Student: The target is an NlpC/P60 domain-containing protein from Enterobacteriaceae.

Target sequence: MEWNKEAAIRLINARAGTRSQHACARYTREAIAAGGIRLDTTNLAKNYGSLLERAGFVKLWPGETILEGDVIVIQGITANEAGHMAMFNGSFWVSDFRQSKDIYPGPGYRKARPAYQIYRMK

Starting antibody Fv: VH: QVQLQQSGPGLVKPSQTLSLTCTVAGGSISSDDYIWSWIRQPAGKGLEWIGRIAYGGSTSYNPSLKSRVTISVDTSKNQFSLRLSSVTAEDTAVYYCARFRRSSSGSFVGADVWGKGTTVTVSS VL: AIRMTQSPSSLSASVGDRVTITCQASQDIDDNLNWYQQKPGKAPKLLIYVADKLHTGVPSRFSGSGFGTDFTFTISSLQPEDIATYYCQQMMGESVTFGQGTKLEIK

Tutor: All structures and binding effects here are predictions; none of these binders has been made or tested.

Student: Numbering each chain sequentially, the first round is VH p.Tyr34Trp. This CDR-H1 tyrosine grazes target Trp61. What happens?

Tutor: Predicted binding is far weaker, and no reliable pose emerges. The larger ring may not fit beside Trp61. The starting sequence remains the working design.

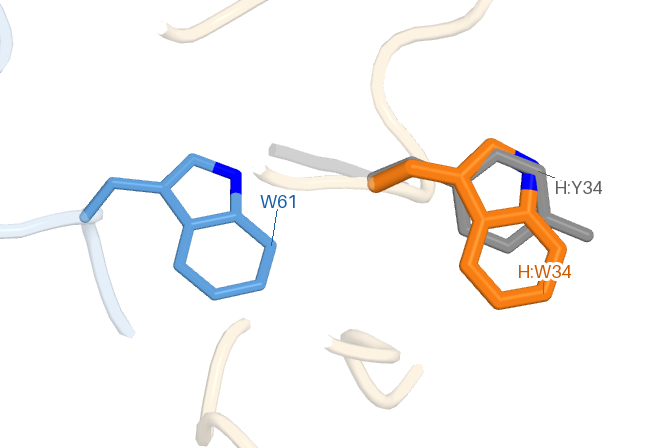
VH p.Tyr34Trp overlaid on the earlier pose near target Trp61, with the old side chain gray, the new one orange and the target blue. Dashes in these pictures mark polar contacts in a single prediction; the description keeps to bonds found in a majority of the models.

Student: What about VH p.Ser60Asn with VH p.Phe108Trp? The serine brushes target Pro62, while the CDR-H3 phenylalanine rests against target Lys59, Leu60, Trp61 and Gln117.

Tutor: The pair underperforms in silico and is dropped. VH Asn60 lightly touches target Pro62 and Gly63, and VH Trp108 loses Gln117. Tryptophan may fit poorly, though neither change is isolated.

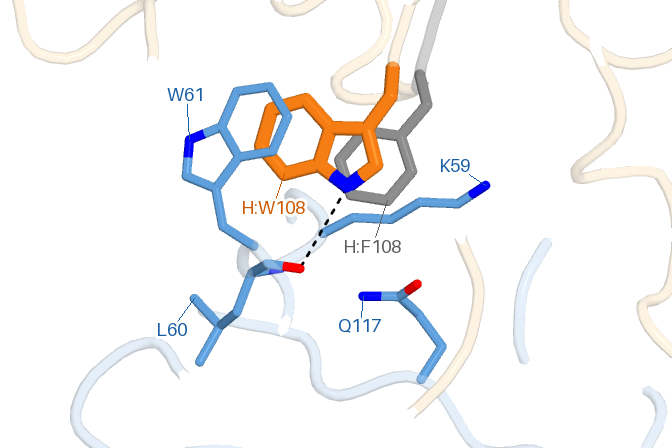
VH p.Phe108Trp with target Lys59, Leu60, Trp61 and Gln117.

Student: And VH p.Gly56Arg, at a CDR-H2 position with no lasting target contact?

Tutor: Predicted binding is about the same, so glycine stays. The arginine finds no steady partner either, although VH Ser104 gains a backbone hydrogen bond to target Lys122.

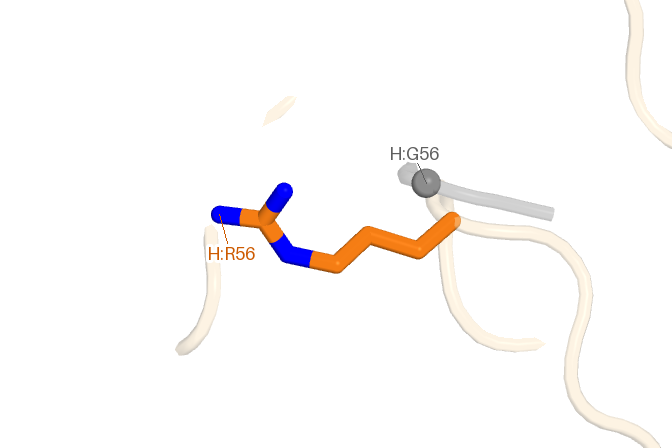
VH p.Gly56Arg, with no target residue close enough to draw.

Student: Suppose VH p.Gly56Arg comes with VH p.Phe108Tyr, adding a hydroxyl to the ring that lies against target Lys59, Leu60, Trp61 and Gln117?

Tutor: That is expected to reduce affinity, and neither is kept. The tyrosine hydrogen-bonds to target Gln117 and the Leu60 backbone, but VH Arg52 and VL Met91 lose hold of target Pro62. Since the arginine change alone is neutral, tyrosine is the likely cause.

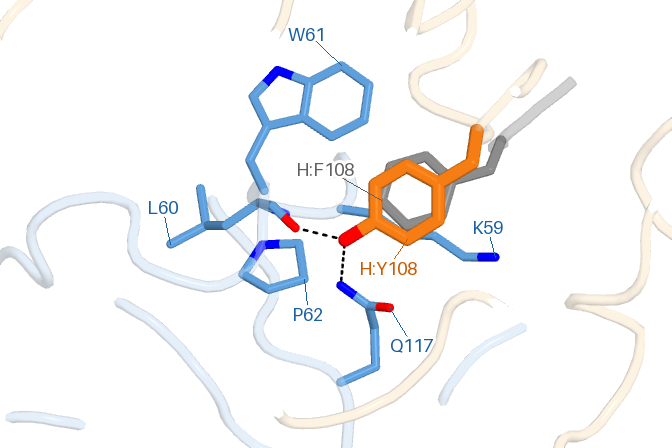
VH p.Phe108Tyr with target Lys59, Leu60, Trp61, Pro62 and Gln117.

Student: How does VL p.Ser95Gly fare? This CDR-L3 serine only skims target Pro62.

Tutor: It outperforms in silico and joins the working design. Glycine still skims Pro62, while VL Ile2, in the framework, now packs against target Ala115. A more flexible loop may let the chain settle closer.

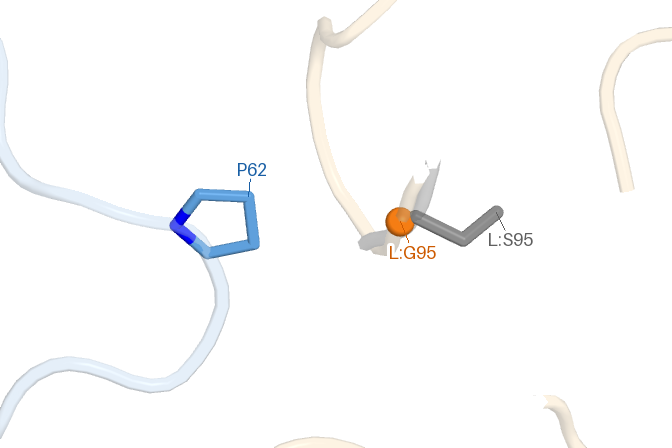
VL p.Ser95Gly beside target Pro62.

Student: Next come VH p.Arg102Leu and VH p.Ser105Gln, in CDR-H3. The arginine hydrogen-bonds to the target's Lys59 backbone, lies against Trp61 and forms a salt bridge with Glu64. The serine brushes target Glu53, Phe57 and Val58.

Tutor: Predicted binding is much weaker, with no trustworthy pose, so both are discarded. Leucine cannot supply arginine's polar interactions, a plausible cause, though glutamine may contribute.

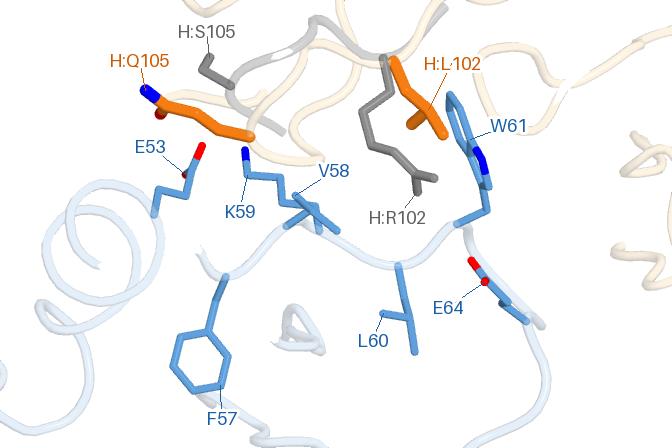
VH p.Arg102Leu and p.Ser105Gln overlaid on the earlier pose near target Glu53, Lys59, Trp61 and Glu64.

Student: What of VH p.Ser30Ile with VH p.Ser60His? The former serine has no steady contact; the latter grazes target Pro62 and Gly63.

Tutor: Together they are expected to enhance affinity, and both enter the working design. VH His60 packs against those two residues, while VH Ile30 makes no steady contact. Fuller coverage of this target loop may explain the gain, but the credit cannot be separated.

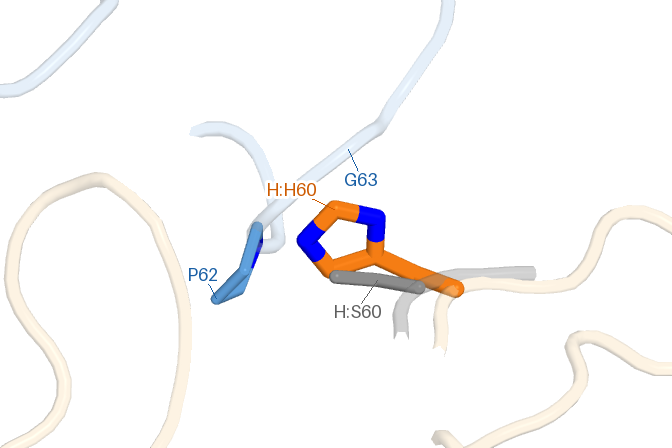
VH p.Ser60His with target Pro62 and Gly63.

Student: VH Arg52, in CDR-H2, hydrogen-bonds to the target's Pro62 backbone. What does VH p.Arg52Lys do?

Tutor: It underperforms badly in silico and yields no dependable pose, so arginine stays. Positive charge alone seems insufficient; lysine lacks arginine's flat hydrogen-bonding group.

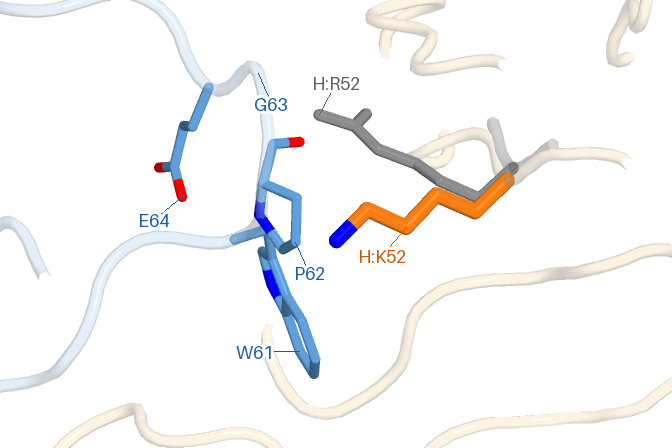
VH p.Arg52Lys overlaid on the earlier pose near target Trp61, Pro62, Gly63 and Glu64.

Student: And VL p.Asp28Gly with VL p.Glu94Val? The aspartate rests on target Gln75; the glutamate forms a salt bridge with target Arg113 and packs against Tyr116.

Tutor: Predicted binding is weaker, and the working design stands. Valine retains Tyr116 but loses the salt bridge, while glycine only brushes target Gln75 and Ala115. Either loss could matter.

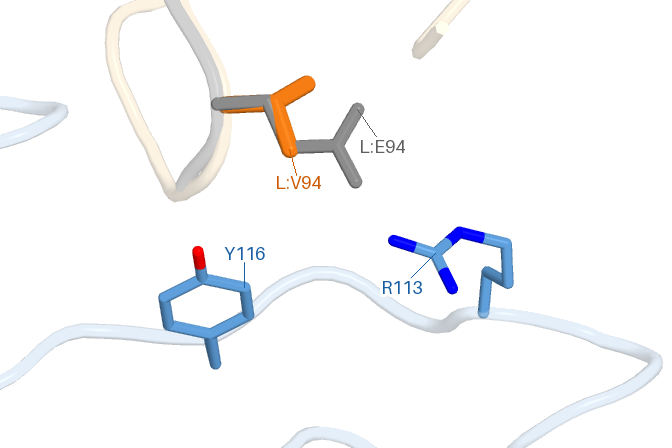
VL p.Glu94Val with target Arg113 and Tyr116.

Student: Take VH p.Ile35Lys with VH p.Gly106Arg. The isoleucine lies against target Trp61, and the glycine shares a backbone-to-backbone hydrogen bond with target Lys59.

Tutor: This is expected to reduce affinity sharply, so neither survives. The lysine still meets Trp61, but the new arginine packs on target Val58 without the backbone bond, and VH Arg102 loses target Glu64. Charge beside Trp61 or distortion of CDR-H3 could be responsible.

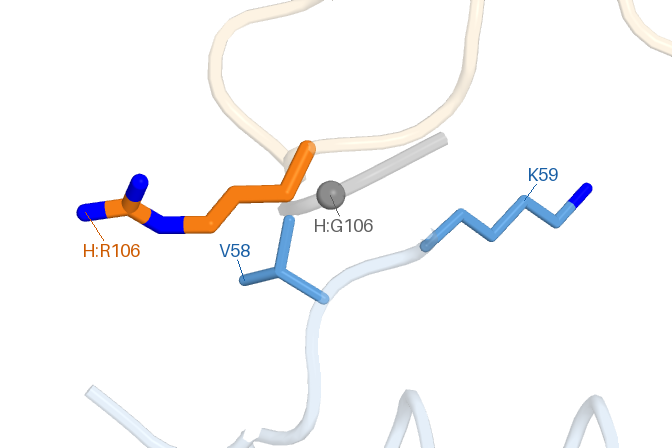
VH p.Gly106Arg with target Val58 and Lys59.

Student: What about VH p.Arg52Ser with VL p.Gly95Leu? The arginine bonds to the target's Pro62 backbone, and the glycine skims that same proline.

Tutor: The pair falls far short in silico, lacks a credible pose and is set aside. Serine may be too short to make the bond, and leucine may crowd CDR-L3.

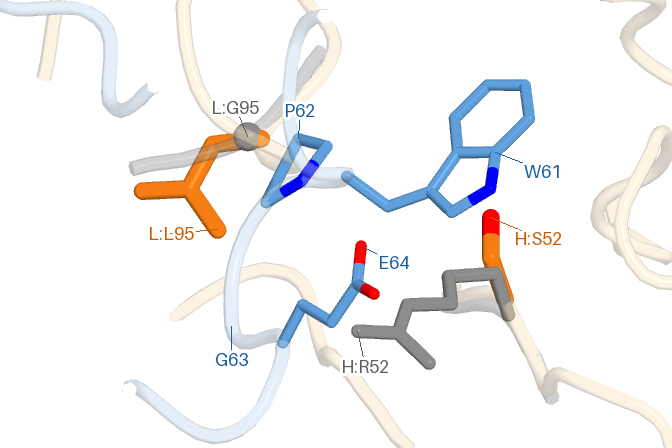
VH p.Arg52Ser and VL p.Gly95Leu overlaid on the earlier pose near target Trp61, Pro62, Gly63 and Glu64.

Student: And VH p.Arg52His, replacing that same hydrogen-bond donor to target Pro62?

Tutor: Predicted binding is stronger, and the working design takes it up. Histidine keeps the backbone bond and also packs against the proline. A flat donor, as in arginine or histidine, seems to suit this spot, with the ring adding a snug fit.

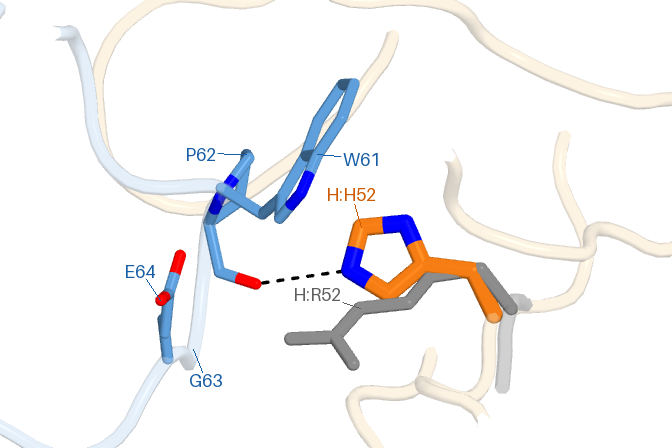
VH p.Arg52His with target Trp61, Pro62, Gly63 and Glu64.

Student: Now VH p.Phe108Tyr with VL p.Asp30Ser. The phenylalanine sits against target Lys59, Leu60, Trp61 and Gln117; the aspartate brushes target Lys46 and Gln75.

Tutor: This underperforms in silico and is not kept. Tyrosine retains the packing and again bonds to Gln117 and the Leu60 backbone, while serine brushes only Gln75. Those bonds may not repay the cost of burying a hydroxyl, though losing the aspartate could also hurt.

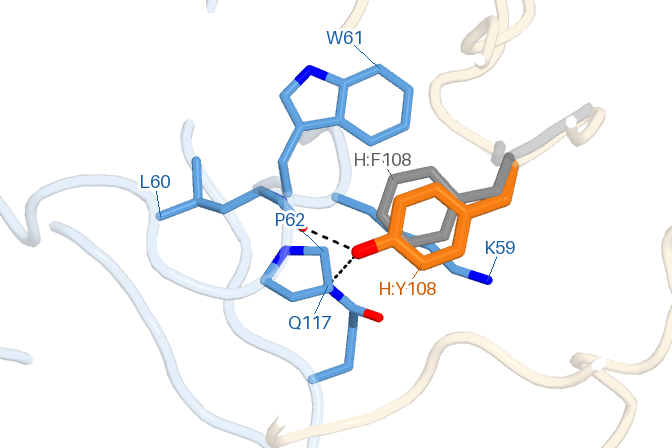
VH p.Phe108Tyr among target Lys59, Leu60, Trp61, Pro62 and Gln117.

Student: How about VH p.His60Asn, where histidine covers target Pro62 and Gly63?

Tutor: Affinity is expected to be essentially unchanged, so histidine remains. Asparagine keeps that packing and adds a hydrogen bond to the Pro62 backbone. Its tolerance here suggests that VH Trp108 caused the earlier loss when paired with it.

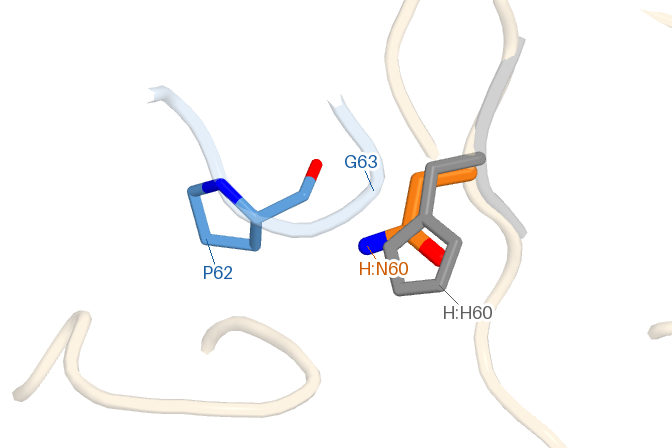
VH p.His60Asn with target Pro62 and Gly63.

Student: And VH p.Tyr34Ile with VH p.Ser105Gly? The tyrosine grazes target Trp61, and the serine grazes target Glu53 and Phe57.

Tutor: They perform about level with the working design in silico and are not adopted. The light contacts persist, and VH Asp33 gains a salt bridge with target Lys122. Both positions apparently accept smaller residues.

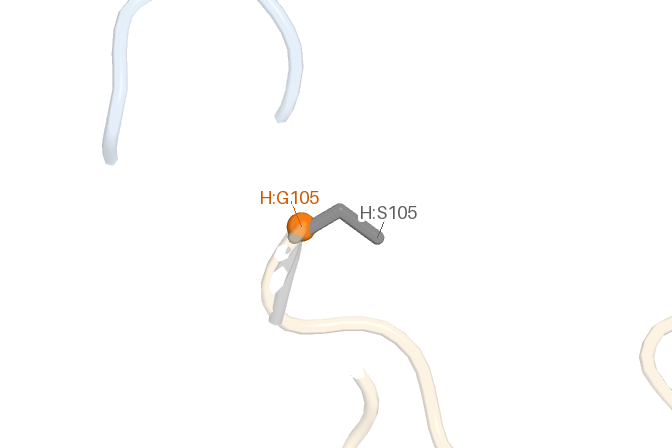
VH p.Ser105Gly, with no target residue near enough to show.

Student: What does VL p.Asn32Gln do? This CDR-L1 asparagine hydrogen-bonds to target Lys59.

Tutor: Predicted binding hardly moves, so asparagine stays. Glutamine makes the same bond, suggesting that either amide can reach.

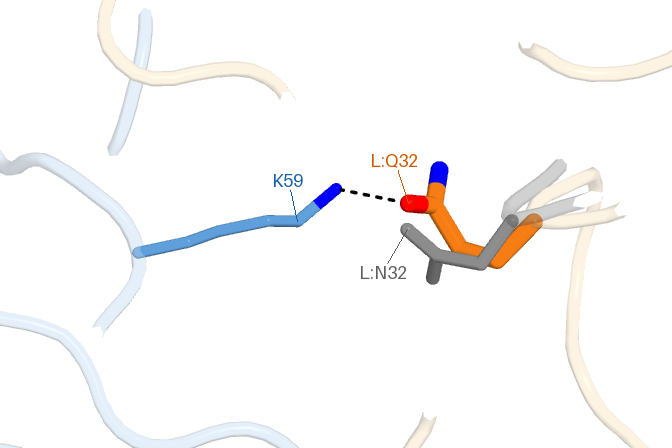
VL p.Asn32Gln with target Lys59.

Student: Which design comes out best overall?

Tutor: The one carrying VH p.Ser30Ile, p.Arg52His and p.Ser60His with VL p.Ser95Gly. Its predicted binding is far stronger than the starting design's, and its interface is modelled with confidence.

Final sequences: VH: QVQLQQSGPGLVKPSQTLSLTCTVAGGSIISDDYIWSWIRQPAGKGLEWIGHIAYGGSTHYNPSLKSRVTISVDTSKNQFSLRLSSVTAEDTAVYYCARFRRSSSGSFVGADVWGKGTTVTVSS VL: AIRMTQSPSSLSASVGDRVTITCQASQDIDDNLNWYQQKPGKAPKLLIYVADKLHTGVPSRFSGSGFGTDFTFTISSLQPEDIATYYCQQMMGEGVTFGQGTKLEIK

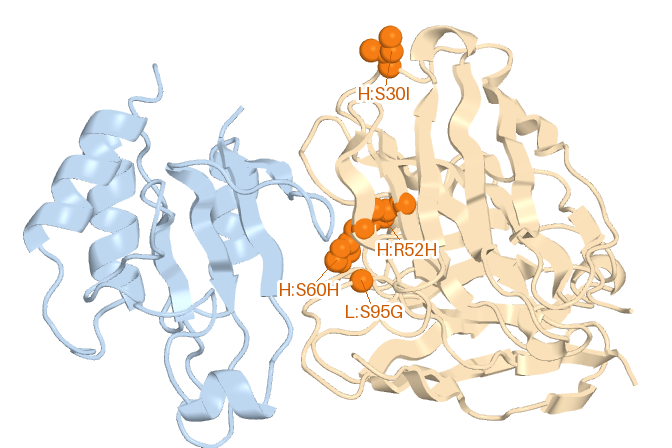
The whole final complex, with the target pale blue, the binder pale orange and side chains that differ from the start as orange spheres.

Student: So what does this target want from a binder?

Tutor: The predictions favor nonpolar packing around target Trp61, supplied by VH Ile35, Phe100 and Phe108 and VL Met91. At target Pro62 they favor histidine at VH 52, histidine or asparagine at VH 60, and glycine at VL 95.

They also favor keeping the polar anchors. In VH, Arg102 pairs with target Glu64, Gly106 with the Lys59 backbone, and Ser107 with Glu53. In VL, Asp28 pairs with target Lys46, Glu94 with Arg113, and an amide at 32 with Lys59. VL Gln27 and Gly93 bond to the target backbone between Arg113 and Tyr116, with VL Ile2 and Met92 packing alongside.

The predictions argue against tryptophan at VH 34 and lysine at VH 52. With less certainty, because the changes come in pairs, they discourage tyrosine or tryptophan at VH 108, serine at VH 52, lysine at VH 35, bulk at VH 106 or VL 95, and removing the charged anchors.